Mutating a minibinder against a Capnocytophaga DUF6884 protein

The target was a DUF6884 domain-containing protein from Capnocytophaga sp. oral taxon 336, possibly just one domain of it. Its site spanned several helices and neighboring loops, mixing polar, charged and hydrophobic residues. All structures and binding effects described here were computed, not measured.

The target sequence: MNCKMRTIVLISCASQKEDSKMEAEKIYKSTLFKKSLAYAKKLKPDAIYILSALHHLLPLDRVTAPYNLTLNTMSKKERTEWGKKVVEQLKQVANLEKDTFVVLAGENYLTPIQSHLKHLELPLKGMKIGERLQFLTNKTA

The starting binder, a 69-residue helical minibinder: QIPEAFKRFPPKMQAKLLEEAEDFFAYLEEFGEGATMEDAIGEILDAIEFDDEFVKEGLAEVWDRIQAQ

Predicted complex (target, then binder):
């Protein structure tokens, strides 16, 4: 692997899903998810992954059945175990020390993995949902 | 007006829940296309990272108020 730094975007999944199996990037009904994905694509990153409660690190093009699981109903211990699996998967596809991670996710998805990511950017930090949507809409217009 | 279902929470949380709901539902009315109540509520629950049946109930009340205008 080249020593060149890469930019990797991570987008948390959403609870509301389409009702049939399809590519992961298409299965989430959330406006916030869709706007986040559009923003991520405009950044022209080296990779985009979904942080999935069920599938952990999920590529956009993986065919995925709808599922009903969220970190928001998990205990802190369960979120920690989820984070360990995500980090193991990230180690296979990224350099956690040198790569820049742009994370479009809430605290429940970020906290379990945050300490493992050396170069972290949080464009939506501190924003309410309406503010996030307005920011993303402005960036993708 | 604070939904009855929100009154089980601390007053600061009640106000925050109402503000988040009103702001997001107003966004959907102006910029959203065809959002159902279930999808809109789910999106708020995702964003506040708190999945609670009384929050869902109160959000449905706010949704209905906005749709009735």
């Amino acid at each position: 692997m080249n020593c060149k730094m890469r930019t990797i975007v991570l987008i948390s999944c959403a609870s509301q899903k389409e009702d049939s199996k399809m590519e992961a990037e298409k299965i989430y009904k959330s406006t916030l998810f869709k706007k986040s994905l559009a923003y991520a694509k405009k950044l022209k990153p080296d990779a985009i992954y979904i942080l999935s409660a069920l599938h952990h690190l999920l590529p956009l093009d993986r065919v995925t059945a709808p599922y009903n699981l969220t970190l928001n109903t998990m205990s802190k211990k369960e979120r920690t175990e989820w984070g360990k699996k995500v980090v193991e998967q990230l180690k296979q596809v990224a350099n956690l020390e040198k790569d820049t991670f742009v994370v479009l996710a809430g605290e429940n998805y970020l906290t379990p993995i945050q300490s493992h990511l050396k170069h972290l950017e949080l464009p939506l930090k501190g924003m309410k949902i309406g503010e996030r949507l307005q920011f993303l809409t402005n960036k993708t217009a | 007006q604070i939904p009855e279902a929100f009154k089980r929470f601390p007053p600061k949380m009640q106000a925050k829940l109402l503000e988040e709901a009103e702001d997001f539902f107003a966004y959907l009315e102006e910029f959203g296309e065809g959002a159902t109540m279930e999808d809109a509520i789910g999106e708020i629950l995702d964003a506040i990272e708190f999945d609670d049946e009384f929050v869902k109930e109160g959000l449905a009340e706010v949704w209905d108020r906005i749709q009735a205008q």

The binder's first helix lay against target K128, I129 and L133, its second reached target S15 and K29 through L32, and the following loop met target N72, T73 and G106 through N108. Each mutant was made from the baseline, the best design so far, and compared with it.

The first mutant was G42A. Binder G42, in the second helix, only grazed target S15 and Q16. Predicted binding stayed about the same, and so did the baseline. The alanine rested against target Q16, but binder D39 lost its packing on target K29, perhaps an even trade.

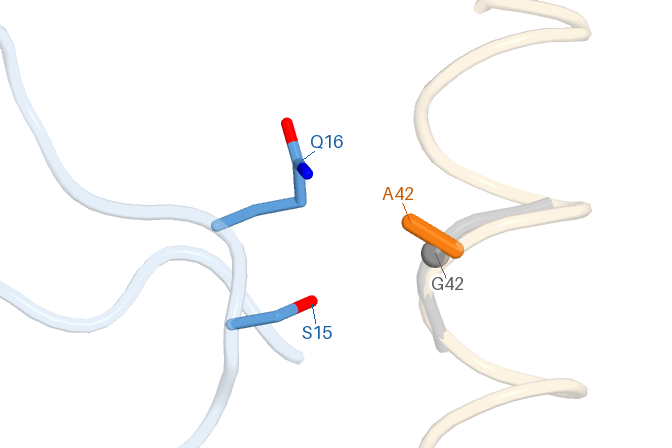
G42A near target S15 and Q16, with the old side chain gray, the new one orange and target residues blue. Only one of the repeated predictions is pictured each time, with dashes for its possible hydrogen bonds; the discussion ignores those that don't recur across predictions.

Next came E20R, F31V, A47R and E49M. Binder E20 had lain against target K128 and hydrogen-bonded to the I129 backbone, A47 had touched target I129, and E49 had bonded to the backbone of target E107 and N108. F31 had no lasting contact. The computed verdict was greatly reduced binding, with no reliable placement on the target. Losing two hydrogen-bonding glutamates and crowding a small residue's position were both plausible causes.

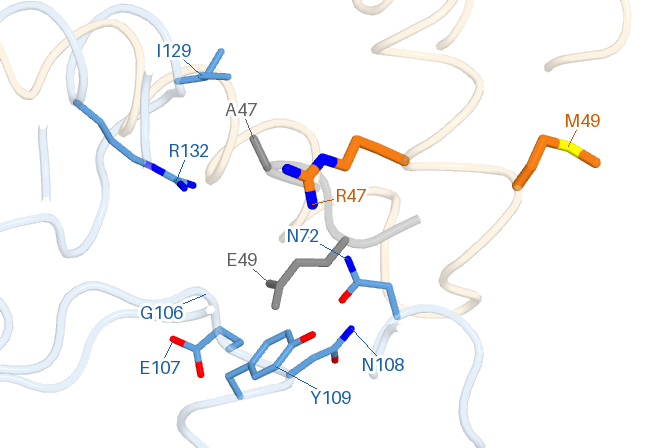
E49M and A47R, laid onto the earlier design's pose, near target G106 through Y109, I129 and R132.

Another mutant combined M37K, D39E, G42A and F50L. Binder D39 had formed a salt bridge with target K29, G42 had grazed target S15 and Q16, and the other two had no regular partner. Versus the baseline, this was predicted to be a far stronger binder, and it became the new baseline. E39 and A42 both met target Q16, L50 brushed target N72, and binder D23 now engaged target K128 and G130. The first helix may have seated better. G42A alone had been neutral, and no single mutation could be credited.

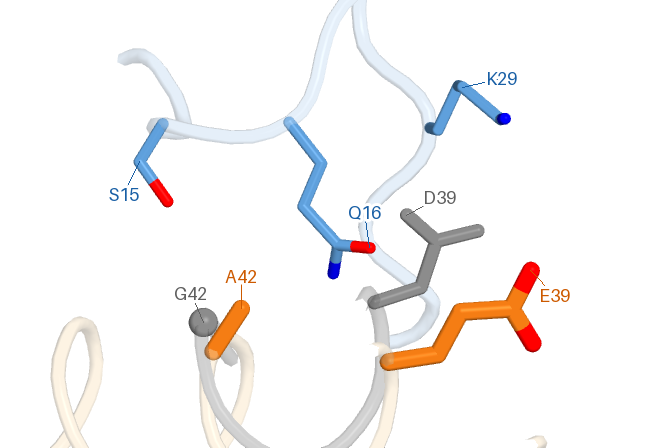
D39E and G42A beside target S15, Q16 and K29.

D23N was then tried alone. Binder D23, in the first helix, had touched target K128 and G130 and hydrogen-bonded to the backbone of G130 and E131. Following this mutation, the target was expected to be bound less well. N23 kept no stable contact, and binder Y27 and F31 slipped off target Q134. Backbone NH groups at a helix's start welcome negative charge, so in this background the neutral amide may have anchored less firmly.

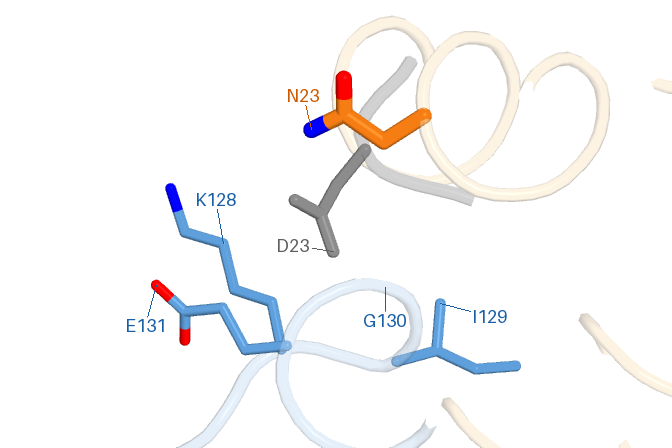
D23N beside target K128, I129, G130 and E131.

D23N returned with A15K, E29K and I48V. Of the old residues, only D23 had consistently touched the target, along K128, G130 and E131. It seemed that this set left predicted affinity lower. N23 kept the backbone bonds this time, yet binder Y27 and F31 again lost target Q134. Preserving local hydrogen bonds apparently did not guarantee packing farther along the helix.

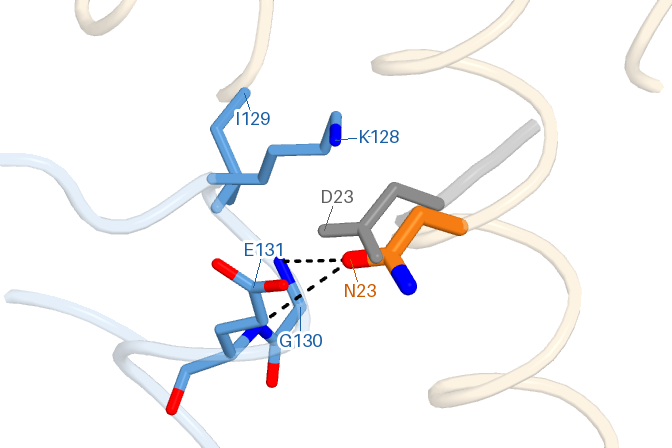
D23N with target K128 through E131.

The next mutant carried E20I, D23E, Y27F and A42V. Binder E20 and D23 had held the target backbone between I129 and E131, and A42 had touched target Q16. Y27 had lain on target G130, L133 and Q134 and hydrogen-bonded to T137. This mutant was modelled to bind far worse and had no dependable docked position. It removed hydrogen-bonding groups at binder positions 20 and 27 and lengthened two other side chains, so the blame could not be divided.

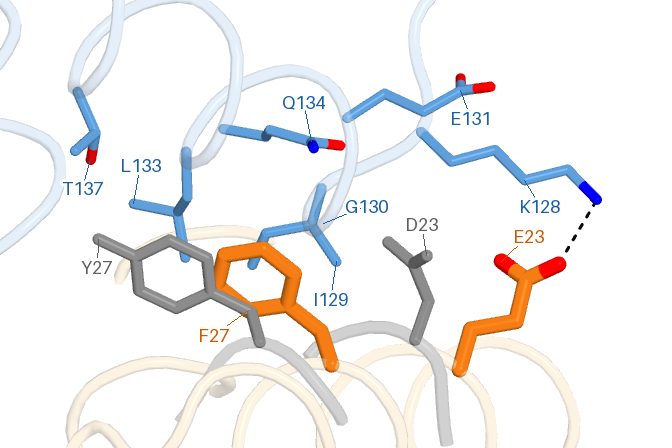
Y27F and D23E near target K128 through E131, L133, Q134 and T137.

Consider A26S, at a first-helix position with no steady hold on the target. It tended to worsen predicted binding. The serine made no contact either, but binder F31 left target Q134 and T137, and binder A47 lost a backbone bond to target R132. Serine favors helices less than alanine does, so the effect may have traveled through the binder's own structure.

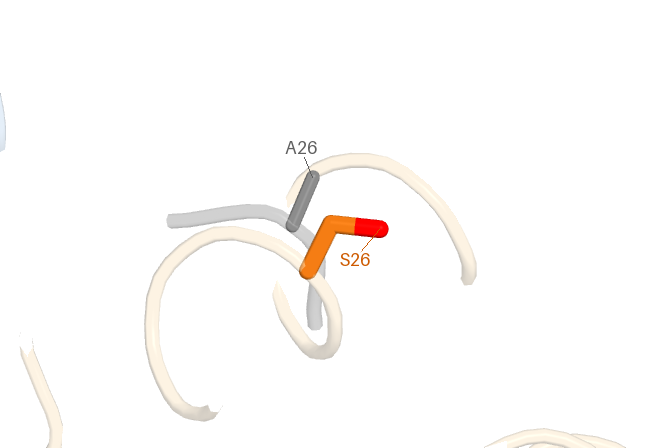
A26S, with no target residue close enough to draw.

F9Y, D23N and F54Y followed. Neither phenylalanine had a regular target partner, while D23 had bonded to the backbone of target G130 and E131. The computed verdict was reduced binding. The tyrosines gained nothing, N23 lost its hold, and binder Y27 left target G130. This resembled D23N alone, which may have accounted for it.

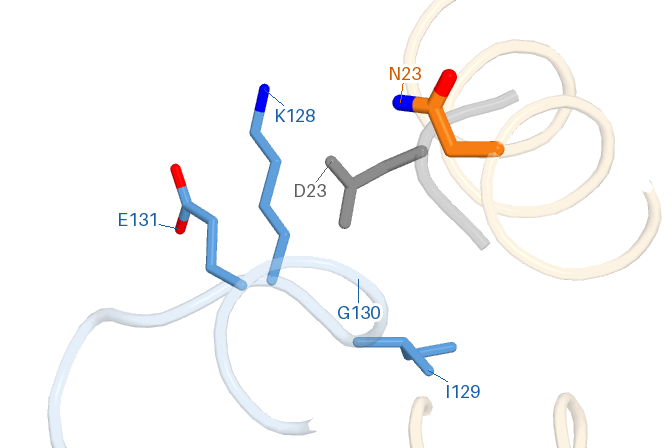
D23N next to target K128, I129, G130 and E131.

F54Y was then tested by itself, in the binder's third helix, where F54 had no persistent target contact. Versus the baseline, it was predicted to be an equally good binder and was not adopted. The tyrosine also stayed clear of the target, so its hydroxyl presumably mattered little.

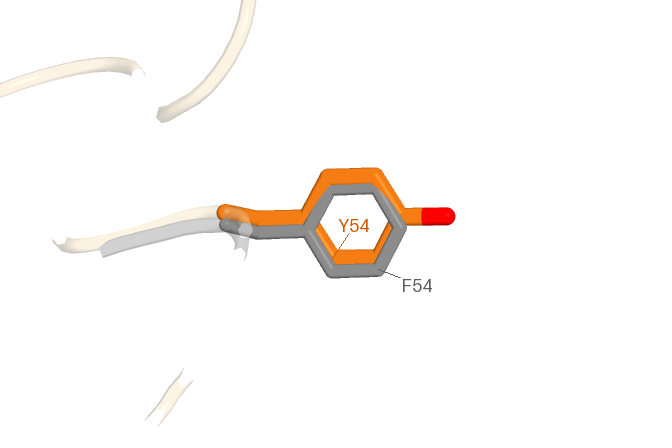
F54Y, with no target residue within drawing range.

E20F replaced the binder glutamate that had rested on target K128 and bonded to the I129 backbone. Following this mutation, the target was expected to be bound far less well, and no trustworthy complex emerged. Here one mutation sufficed. A phenyl ring can neither make that hydrogen bond nor complement a nearby lysine, which suggested that E20 was a key anchor.

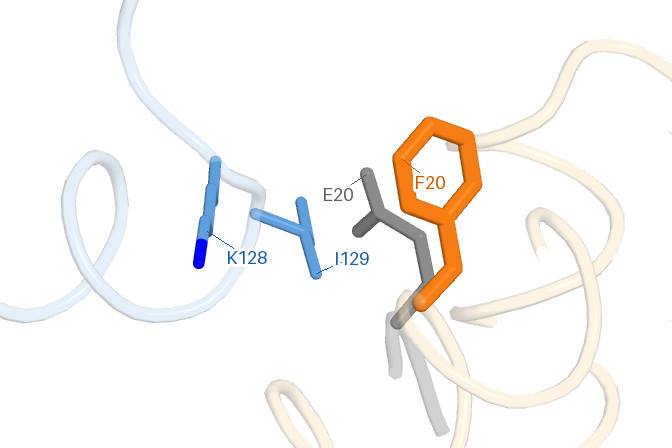
E20F near target K128 and I129.

Next were E20D, D23E, F31Y and E43A. Binder E20 and D23 had gripped the target stretch from K128 to E131, and F31 had lain on target Q134 and T137. E43 had hydrogen-bonded to target S30 and the backbone of T31 and L32. It seemed that these mutations left predicted affinity far lower, again without a reliable placement. Aspartate kept the charge at binder position 20 but shortened its reach, which may have mattered, although stripping away the E43 bonds was just as plausible a cause.

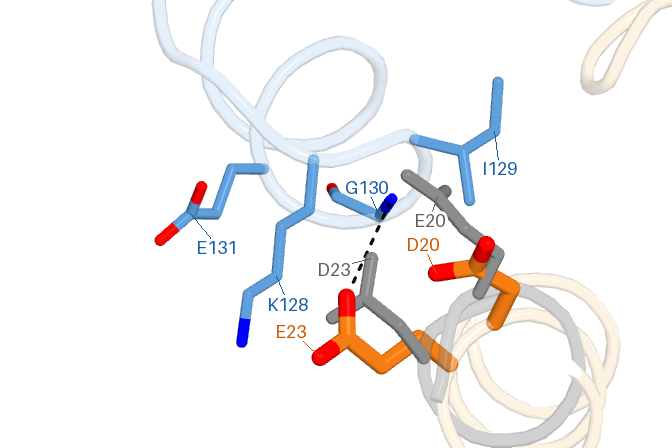
D23E and E20D beside target K128 through E131.

L45I altered a second-helix leucine that had only brushed target N72. The mutant bound worse in the prediction. Isoleucine brushed the same residue, and binder E39 gained a salt bridge to target K29, but binder Y27 and F31 lost target Q134. Branching close to the backbone may have shifted how the binder's helices packed together.

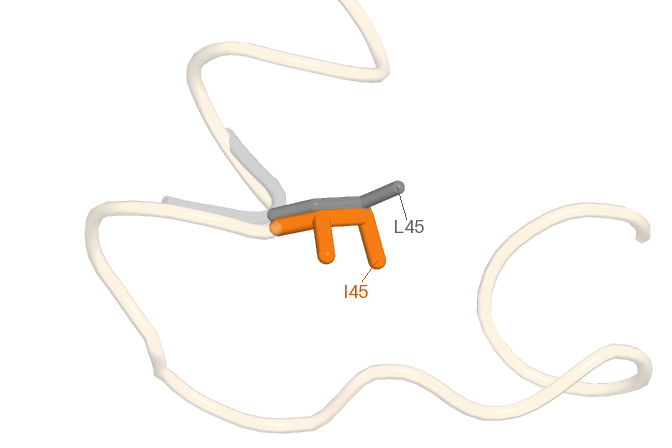
L45I, with no target residue near enough to show.

Consider I48V, also in the second helix, where I48 had no lasting target contact. It tended to improve predicted binding and became the baseline. Valine made no contact either, and binder A47 lost its backbone bond to target R132, so the contacts did not explain the gain. The earlier mutant containing I48V had fared worse, showing how a combination can hide a useful mutation.

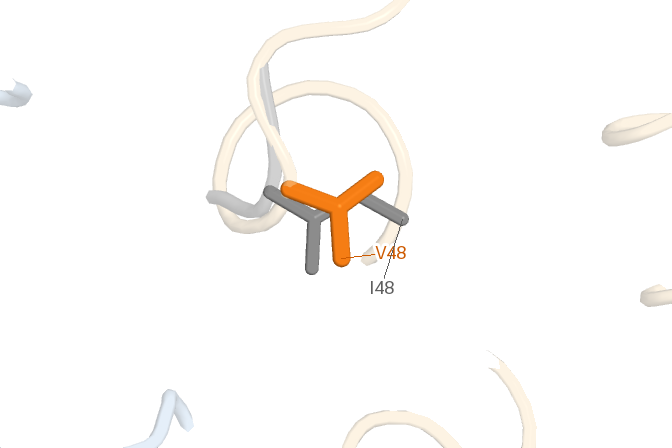
I48V, with no target residue close enough to draw.

F31L, E43Q, A47M and L50I came next. Binder F31 had touched target Q134 and T137, E43 had bonded to target S30 through L32, A47 had met target I129, and L50 had grazed target N72. The computed verdict was reduced binding. Q43 kept the hydrogen bonds, L31 lay on target L133 and T137, and M47 reached target L32, I129 and R132, but binder D23 lost contacts with target K128 and G130. The larger methionine may have displaced the first helix, though it was never tested alone.

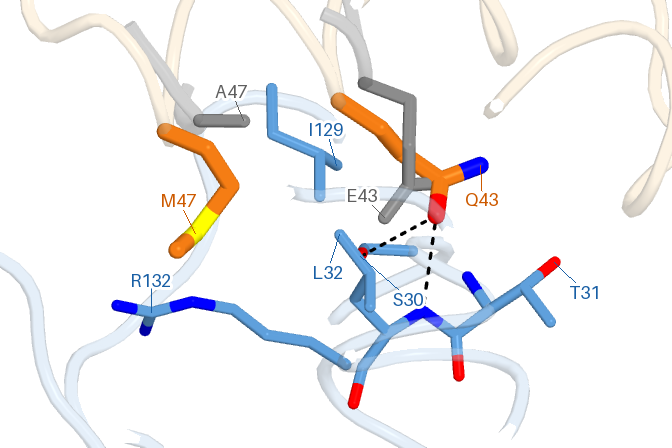
E43Q and A47M near target S30, T31, L32, I129 and R132.

D23N was then joined by D64N and I66L. Binder D23 had held target K128, G130 and E131, while the two third-helix residues had no steady partner. Versus the baseline, this was predicted to be the weaker binder. N23 kept all the aspartate's contacts, and the other two made none, so the contacts left the decline unexplained.

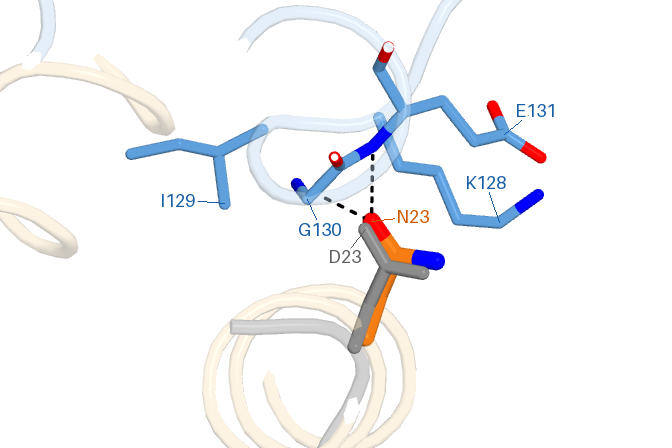
D23N alongside target K128 through E131.

Another mutant grouped D23N with F25K and A26S, all in the first helix. Again, only D23 had engaged the target, at K128, G130 and E131. Following these mutations, the target was expected to be bound better, and this became the baseline. N23 kept those contacts, binder E19 and E20 gained packing on target K128 and I129 respectively, and binder E43 lost its bond to target S30. D23N and A26S had each lowered predicted binding alone, before I48V was adopted. F25K or the combination may have adjusted the helix, but no mutant separated these possibilities.

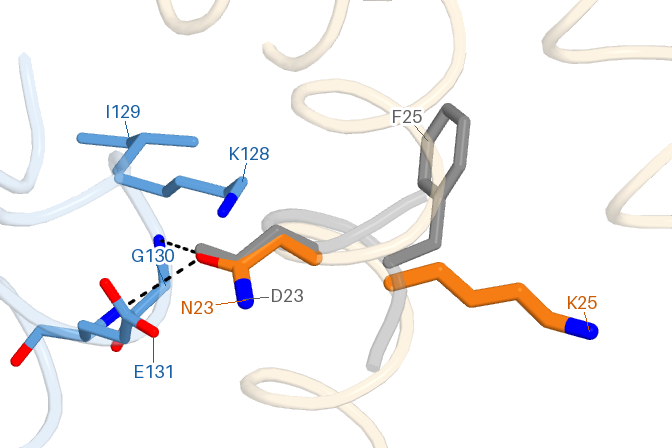
D23N and F25K, with target K128, I129, G130 and E131.

N23E, G32S, A35R and E49D were tried together. Binder N23 had bonded to the backbone of target G130 and E131, and E49 to that of target E107 and N108. G32 and A35, in a loop, had no regular contacts. It seemed that this set left predicted affinity far lower. R35 gained a hydrogen bond to target T31, but E23 lost its backbone bonds and sat near the like charge of target E131, while the shorter D49 packed only on target G106. Repulsion and lost reach may both have contributed.

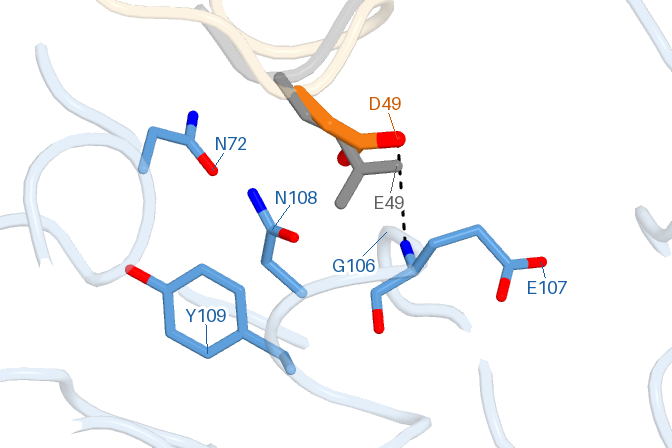
E49D near target N72, G106, E107, N108 and Y109.

The best design overall carried D23N, F25K, A26S, M37K, D39E, G42A, I48V and F50L. It had a confidently modelled interface and was predicted to bind far better than the start.

Its sequence: QIPEAFKRFPPKMQAKLLEEAENFKSYLEEFGEGATKEEAIAEILDAVELDDEFVKEGLAEVWDRIQAQ

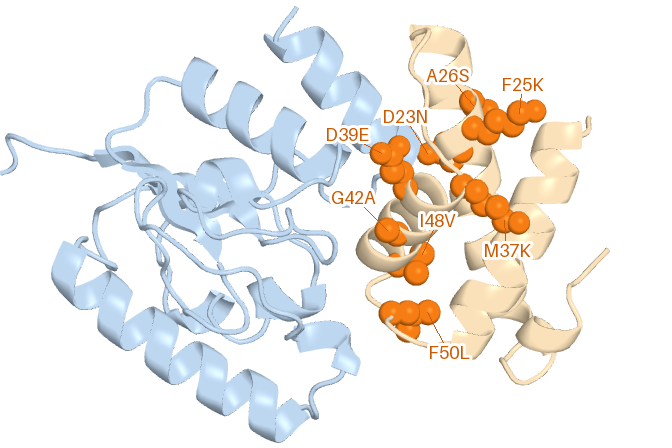
The final complex, with the target pale blue, the binder pale orange and side chains that differ from the start as orange spheres.

The predictions favored a binder that offered hydrogen-bond partners to the target's backbone. Binder E20, at target I129, had the clearest support, since every mutant replacing it lost a reliable placement. Binder position 23 suited aspartate or, in some backgrounds, asparagine at target G130 and E131. Binder E43 served target T31 and L32, D46 served target S15, and E49 served target E107 and N108, although none was tested alone. Between these anchors, the favored design laid aromatic F24, Y27 and F31 across target I129, L133, Q134 and T137, with small alanines at binder positions 42 and 47.

The predictions argued against replacing E20 and, less certainly, against glutamate at binder position 23, bulk at 47, or losing the long glutamate at 49. They also favored valine at binder position 48 and leucine at 45, a reminder that residues with little or no target contact could still change the computed outcome.